# Nanobody substitutions against a bacterial GIY-YIG nuclease family protein

Target, possibly one domain of the protein: MDGGLYLLLLRLDEPEEITVGRLGRFEFPSGYYIYVGRAKRGLYSRAARHRRGSKRPRWHIDYLRERADWVGVEVRFGQDGECELARKVAELPGAEELVPGFGSSDCGCRTHLFYFRKLPWEEM

Starting nanobody: QVQLQESGGGLVQAGGSLRLSCAASGRTISDYLMGWFRKAPGKEREFVAAILPSGKLTYYADSVKGRFAFSRDNAKNTVYLQMNSLKPEDTAVYYCVARNFFLKPPSDPSTYDYWGQGTQVTVSS

Structure prediction before any mutation:
Amino acid sequence: MDGGLYLLLLRLDEPEEITVGRLGRFEFPSGYYIYVGRAKRGLYSRAARHRRGSKRPRWHIDYLRERADWVGVEVRFGQDGECELARKVAELPGAEELVPGFGSSDCGCRTHLFYFRKLPWEEM
Amino acid sequence: QVQLQESGGGLVQAGGSLRLSCAASGRTISDYLMGWFRKAPGKEREFVAAILPSGKLTYYADSVKGRFAFSRDNAKNTVYLQMNSLKPEDTAVYYCVARNFFLKPPSDPSTYDYWGQGTQVTVSS
Repeated sequence: MDGGLYLLLLRLDEPEEITVGRLGRFEFPSGYYIYVGRAKRGLYSRAARHRRGSKRPRWHIDYLRERADWVGVEVRFGQDGECELARKVAELPGAEELVPGFGSSDCGCRTHLFYFRKLPWEEM
Repeated sequence: QVQLQESGGGLVQAGGSLRLSCAASGRTISDYLMGWFRKAPGKEREFVAAILPSGKLTYYADSVKGRFAFSRDNAKNTVYLQMNSLKPEDTAVYYCVARNFFLKPPSDPSTYDYWGQGTQVTVSS
């Protein structure tokens, strides 16, 4: 299997109001966003898709990516436990959950998107 | 596997400039956080700079801010460290480093998977 977990890092330079599909309209402050995702197959292809700036939205993250700059991606090949990883990100210093239900319709997690005013190691 | 090869070191007078290069092979570095560390005799390895995969975010040790500029050229699979206004205390072996993750401090040498062999920079007074 060529799937796994990934962490997507985005940066939003200016505050923006964004409509996230049917989830609603939310205010996104400037700063950093970490999104936790999973690909059953084609982990690197999924990461490459998120890197592209212009595409038809399929997931909640696509609406944010249209406005926010791609900064990087961390891949965890062969791993599972998307919600466990999301909970670990939620515990990082400075993490804020701005959009309940973001990317988490298939699990019990509150959200898979986390906002940081500074990168996590900078809040220490 | 990623192999890293530094070049561009040498002897330079204080106030001068050098540009270090680090060429990567084995895999593209486009998804890697890249960095530089340096080691002077009798001292611990010291963080110098890091650059995130997009090339838009860079971090510098306080001792080099304003004097060093880190850049990446993903098409050439190469990164560059422009070192200006060099001082004798910049004398060290400079190591190019790489890792695939970004949630740990870039200043922690234990978090880097790949290390180059190093290039000597000597700044004479």

The target site spans strands (L7, L9, Y32, I34, D69 to R76), helices (Y44, R51, V89, P120 to E122) and loops (L92, L119). Numbering is sequential along each chain, without an antibody scheme.

None of these nanobodies has been made or assayed; all structures and binding effects are computed. Each round modifies the reference, the best design so far.

## Round 1: S30F

Problem: What does an aromatic ring do at this CDR1 position?

Solution: Predicted affinity rises. Binder S30 only grazes target R51 and W70, whereas F30 rests against Y44 and R51, probably burying more surface. This becomes the reference.

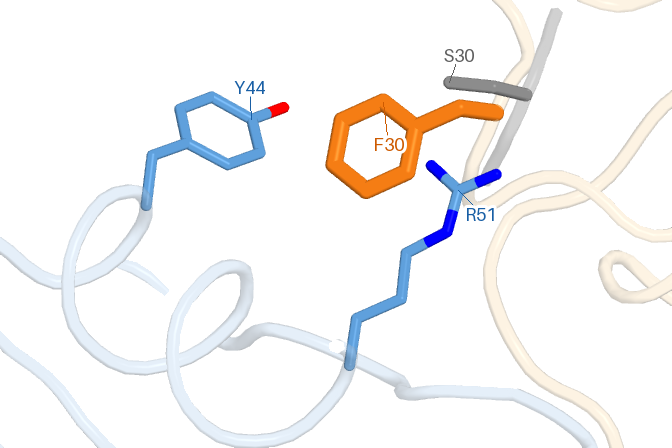
S30F beside target Y44 and R51, with the old side chain gray, the new one orange and target residues blue. Each close-up shows one of several predicted models, with close polar atoms joined by dashes; the description keeps to bonds found in a majority of the models.

## Round 2: L57R

Problem: How does a positive charge fare in CDR2?

Solution: L57R is predicted to weaken binding and is dropped. Leucine lies against target Y32; arginine hydrogen-bonds to it and forms a salt bridge with E122. These polar gains may not repay the lost hydrophobic contact.

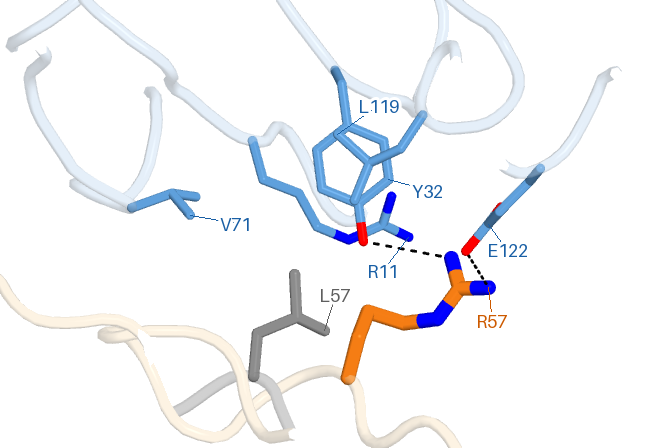
L57R with target Y32 and E122.

## Round 3: P53L + L57H

Problem: What follows from changing these CDR2 residues together?

Solution: The modelled interaction gets weaker, so neither stays. Binder H57 keeps contact with target Y32 and adds a hydrogen bond, but L53 gives up proline's packing on W70 and G72. Binder S54 also loses its backbone hydrogen bond to target V71, suggesting a shifted loop.

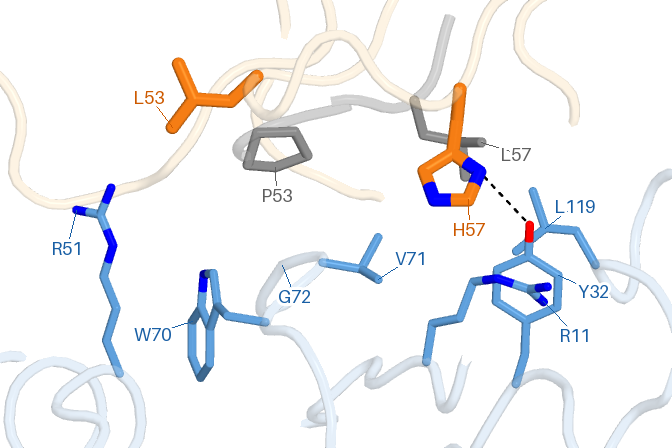
P53L + L57H with target Y32, W70, V71 and G72.

## Round 4: L57R + N100Q + F101N + K104S

Problem: How does R57 fare alongside three CDR3 substitutions?

Solution: Predicted affinity rises sharply, and all four enter the reference. Binder N100 hardly reaches the target strand, while the longer Q100 packs on V73 and E74 and hydrogen-bonds to the V75 backbone. N101 largely gives up phenylalanine's contact with E74, and position 104 remains marginal. R57 pairs with target E122 but approaches the like-charged R11. This round alone cannot apportion credit.

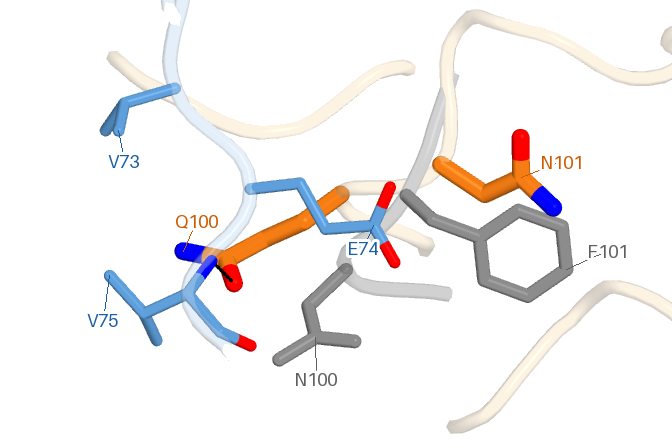
N100Q + F101N with target V73, E74 and V75.

## Round 5: R27F + P53A + F102L + L103A

Problem: What happens when all three CDRs change?

Solution: The predicted effect is strongly negative, and the set is discarded. In the reference, binder R27 touches target Y44, P53 touches V71, L103 touches L92, and F102 nestles among L7, L8, L9, I34 and V73. Shrinking the CDR3 pair may loosen this hydrophobic packing, but the variant has no reliable pose to inspect.

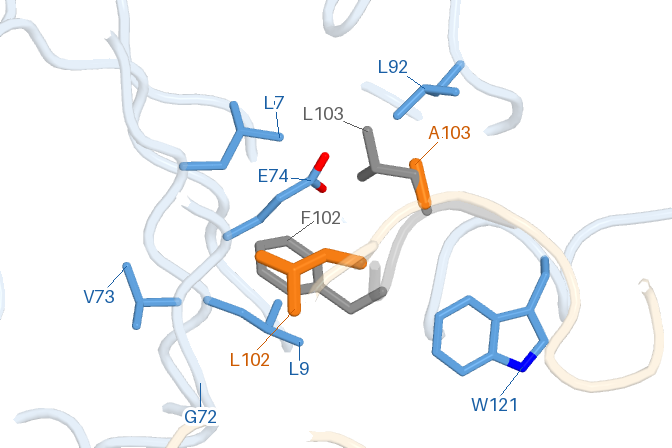
F102L + L103A with target L7, L9, V73 and L92.

## Round 6: F30M + L52F

Problem: What does removing a ring from CDR1 and adding one to CDR2 do?

Solution: The pair is computed to be unfavorable and is dropped. Binder M30 still touches target R51, and F52 extends leucine's contact with L119 to L9, V71 and W121. However, binder D31 loses its hydrogen bond to target W70 while gaining a salt bridge with R51. The contacts offer no clear explanation.

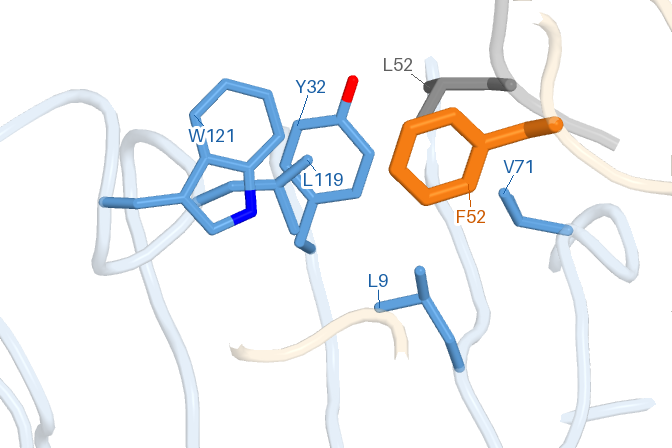
L52F with target L9, V71, L119 and W121.

## Round 7: Q100N

Problem: Does shortening this CDR3 amide matter?

Solution: Predicted affinity falls, so Q100 stays. Asparagine still touches target E74 but loses V73 and the hydrogen bond to the V75 backbone. Glutamine's extra methylene appears to supply the necessary reach.

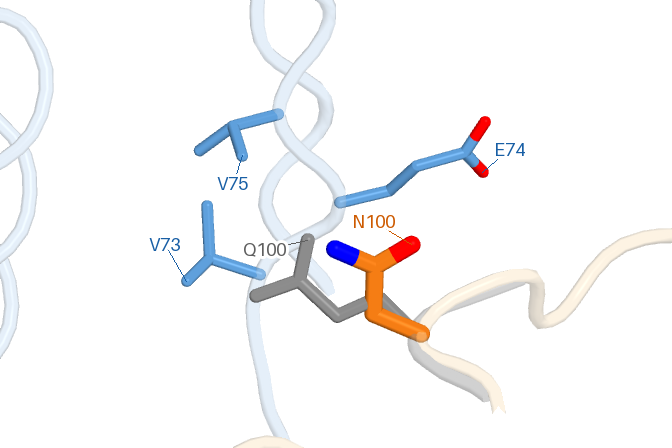
Q100N with target V73, E74 and V75.

## Round 8: L103G

Problem: What follows from removing this CDR3 side chain?

Solution: The modelled interaction gets much weaker, and L103 is retained. Glycine cannot reproduce leucine's packing on target L92, and neighboring binder F102 slips from L7, L8 and I34 toward G72 and E74. Lost bulk and added flexibility may both unsettle the loop.

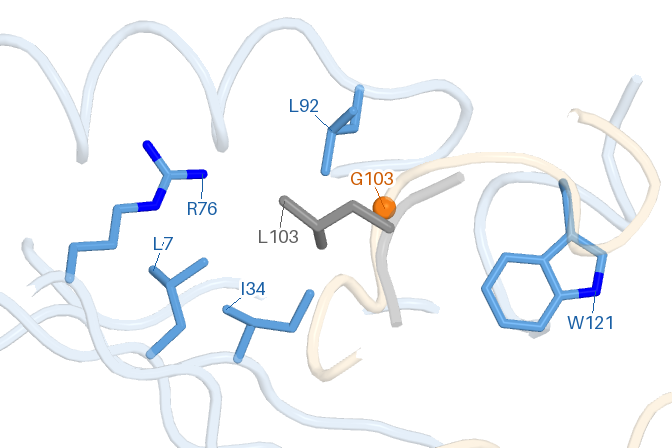
L103G with target L7, I34 and L92.

## Round 9: F30S + S54T

Problem: How does restoring serine in CDR1 combine with threonine in CDR2?

Solution: The predicted effect is positive, making this the reference. Binder S30 replaces ring packing with a hydrogen bond to target R51, and D31 gains a salt bridge to that arginine. T54, a methyl group larger, packs on target V71, which serine only brushes. Binder K56 loses its salt bridge with target D69. Either substitution could drive the gain, and round 1 suggests that position 30 depends on context.

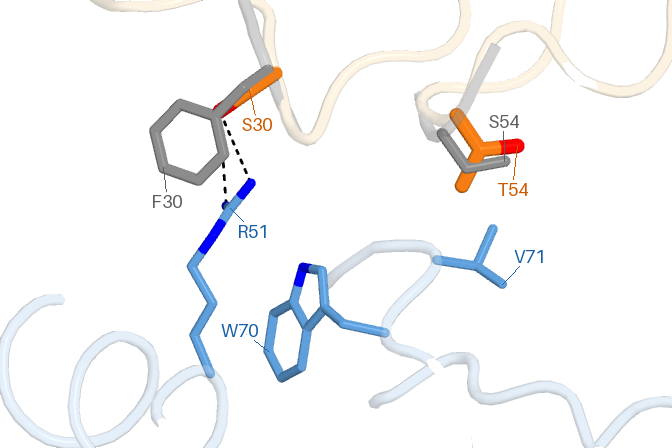
F30S + S54T with target R51, W70 and V71.

## Round 10: Q100D + N101F

Problem: What do an acid and a ring do in CDR3?

Solution: Predicted affinity falls steeply, and neither is kept. No dependable pose emerges. Reference Q100 hydrogen-bonds to the target backbone at V73 and V75, while N101 scarcely touches E74. Aspartate is shorter, lacks the amide donor and might be repelled by E74, though F101 could also contribute.

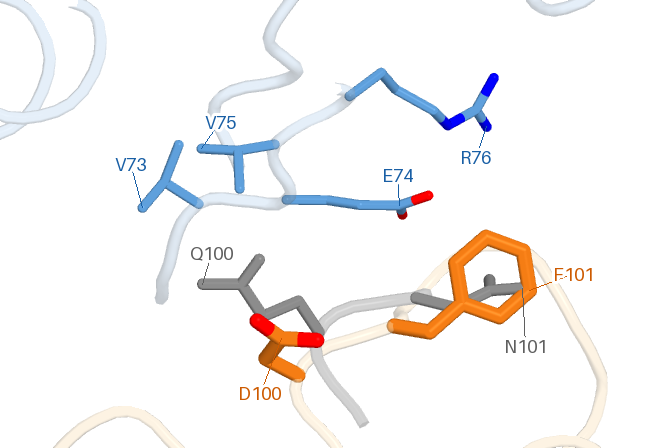
Q100D + N101F with target V73, E74 and V75.

## Round 11: S30D + P53Y

Problem: How does an acid in CDR1 fare with an aromatic in CDR2?

Solution: The pair is computed to be highly unfavorable and is discarded. Binder D30 trades serine's hydrogen bond for a salt bridge with target R51, and Y53 adds G72 to proline's contact with V71. Yet binder T54 loses target V71, and L103 loses L7. Replacing rigid proline with bulky tyrosine may disturb the fit.

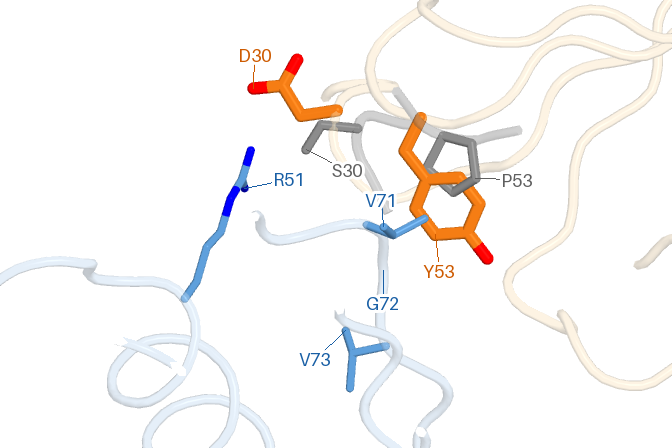
S30D + P53Y with target R51, V71 and G72.

## Round 12: L52M + T54G + Q100N + S104K

Problem: What is the joint effect across CDR2 and CDR3?

Solution: The set is predicted to weaken binding greatly, so the reference stands. Binder M52 moves from target L119 to V71, G54 trades packing on V71 for a backbone hydrogen bond, and position 104 still only grazes W121. N100 loses both of glutamine's hydrogen bonds to the strand, echoing round 7, though it need not explain the whole decline.

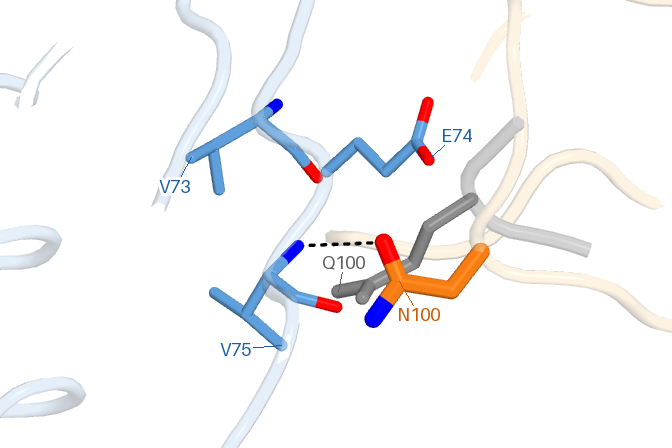
Q100N with target V73, E74 and V75.

## Round 13: D31I

Problem: What does a hydrophobic replacement for this CDR1 acid do?

Solution: The modelled interaction gets far weaker, and D31 stays. Aspartate forms a salt bridge with target R51, hydrogen-bonds to W70 and packs on V73. Isoleucine can make neither polar interaction and only skims R51 and V73, so the carboxylate appears to be an anchor.

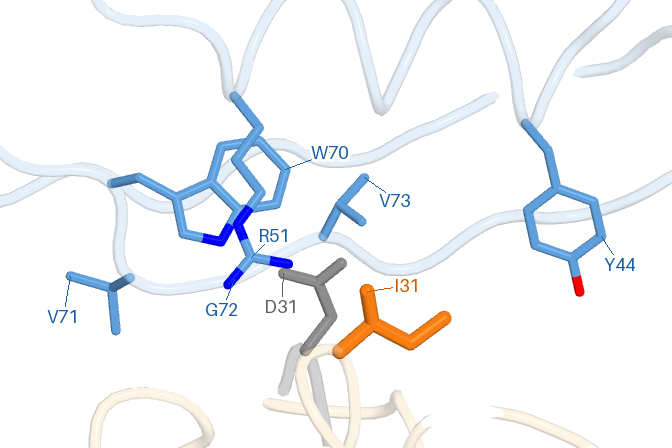
D31I with target R51, W70 and V73.

## Round 14: Y59F + R99Y + L103A + S104T

Problem: How does removing a CDR2 hydroxyl combine with these CDR3 substitutions?

Solution: Predicted affinity falls sharply, and all are dropped. The pose is too uncertain to read. Binder F59 lacks the hydroxyl that bonds to target E122, and A103 has less bulk to offer L7 and L92; either loss could matter. Positions 99 and 104 hardly touch the target in the reference.

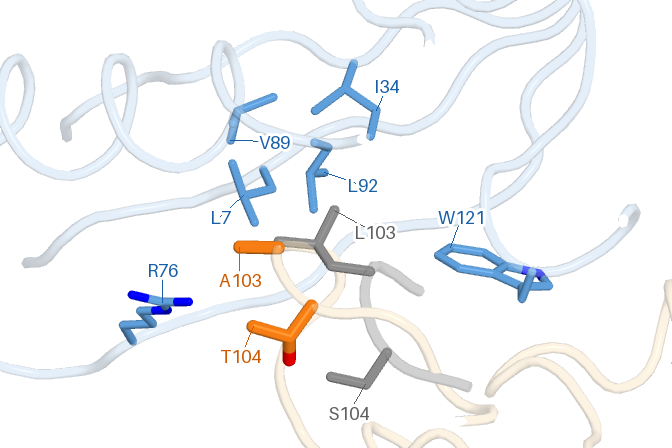
L103A + S104T with target L7, L92 and W121.

## Round 15: F102L + L103R

Problem: What do leucine and arginine do at these CDR3 positions?

Solution: Predicted affinity is essentially unchanged, and the reference stays. Binder L102 keeps phenylalanine's packing on target L9, G72 and V73, while its backbone hydrogen bond switches from W121 to E74. R103 preserves contact with L7 and L92, presumably through its aliphatic stem, and pairs with E74 near the like-charged R76. Binder Q100 loses its hydrogen bonds to the strand, so gains and losses may cancel.

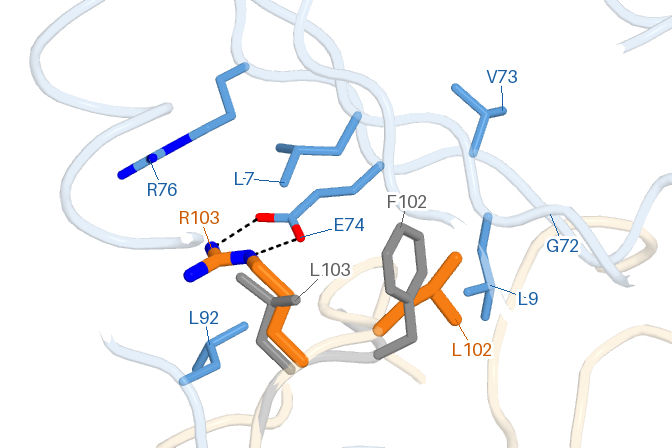
F102L + L103R with target L7, L9, E74, R76 and L92.

## The resulting design

The best design comes from round 9 and carries S54T + L57R + N100Q + F101N + K104S. Its predicted affinity is far above the starting nanobody's, and its interface is modelled with confidence.

Final nanobody: QVQLQESGGGLVQAGGSLRLSCAASGRTISDYLMGWFRKAPGKEREFVAAILPTGKRTYYADSVKGRFAFSRDNAKNTVYLQMNSLKPEDTAVYYCVARQNFLSPPSDPSTYDYWGQGTQVTVSS

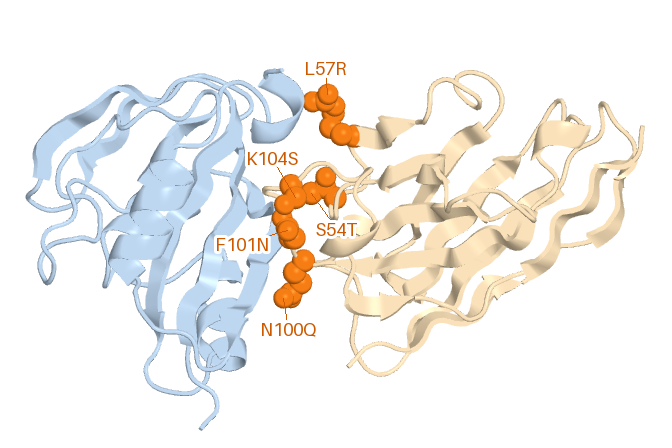
The final complex, with the target pale blue, the binder pale orange and side chains that differ from the start as orange spheres.

## What this target wants

The predictions favor an acid at binder position 31 for target R51 and W70, glutamine at 100 to reach the V73 to V75 backbone, and a long side chain at 103 against L7 and L92. Single substitutions support each of these.

With less direct evidence, they favor a bulky hydrophobe at binder 102 against target L9 and V73, P53 and T54 against V71, and Y59 beside W121 and E122. Binder P105 and P106 also rest on target W121 but are never varied. Positions 30 and 57 appear to depend on context.

The predictions argue against a hydrophobe at 31, shortening 100 or 103, and probably replacing P53. Added salt bridges or broader packing do not by themselves ensure stronger predicted binding.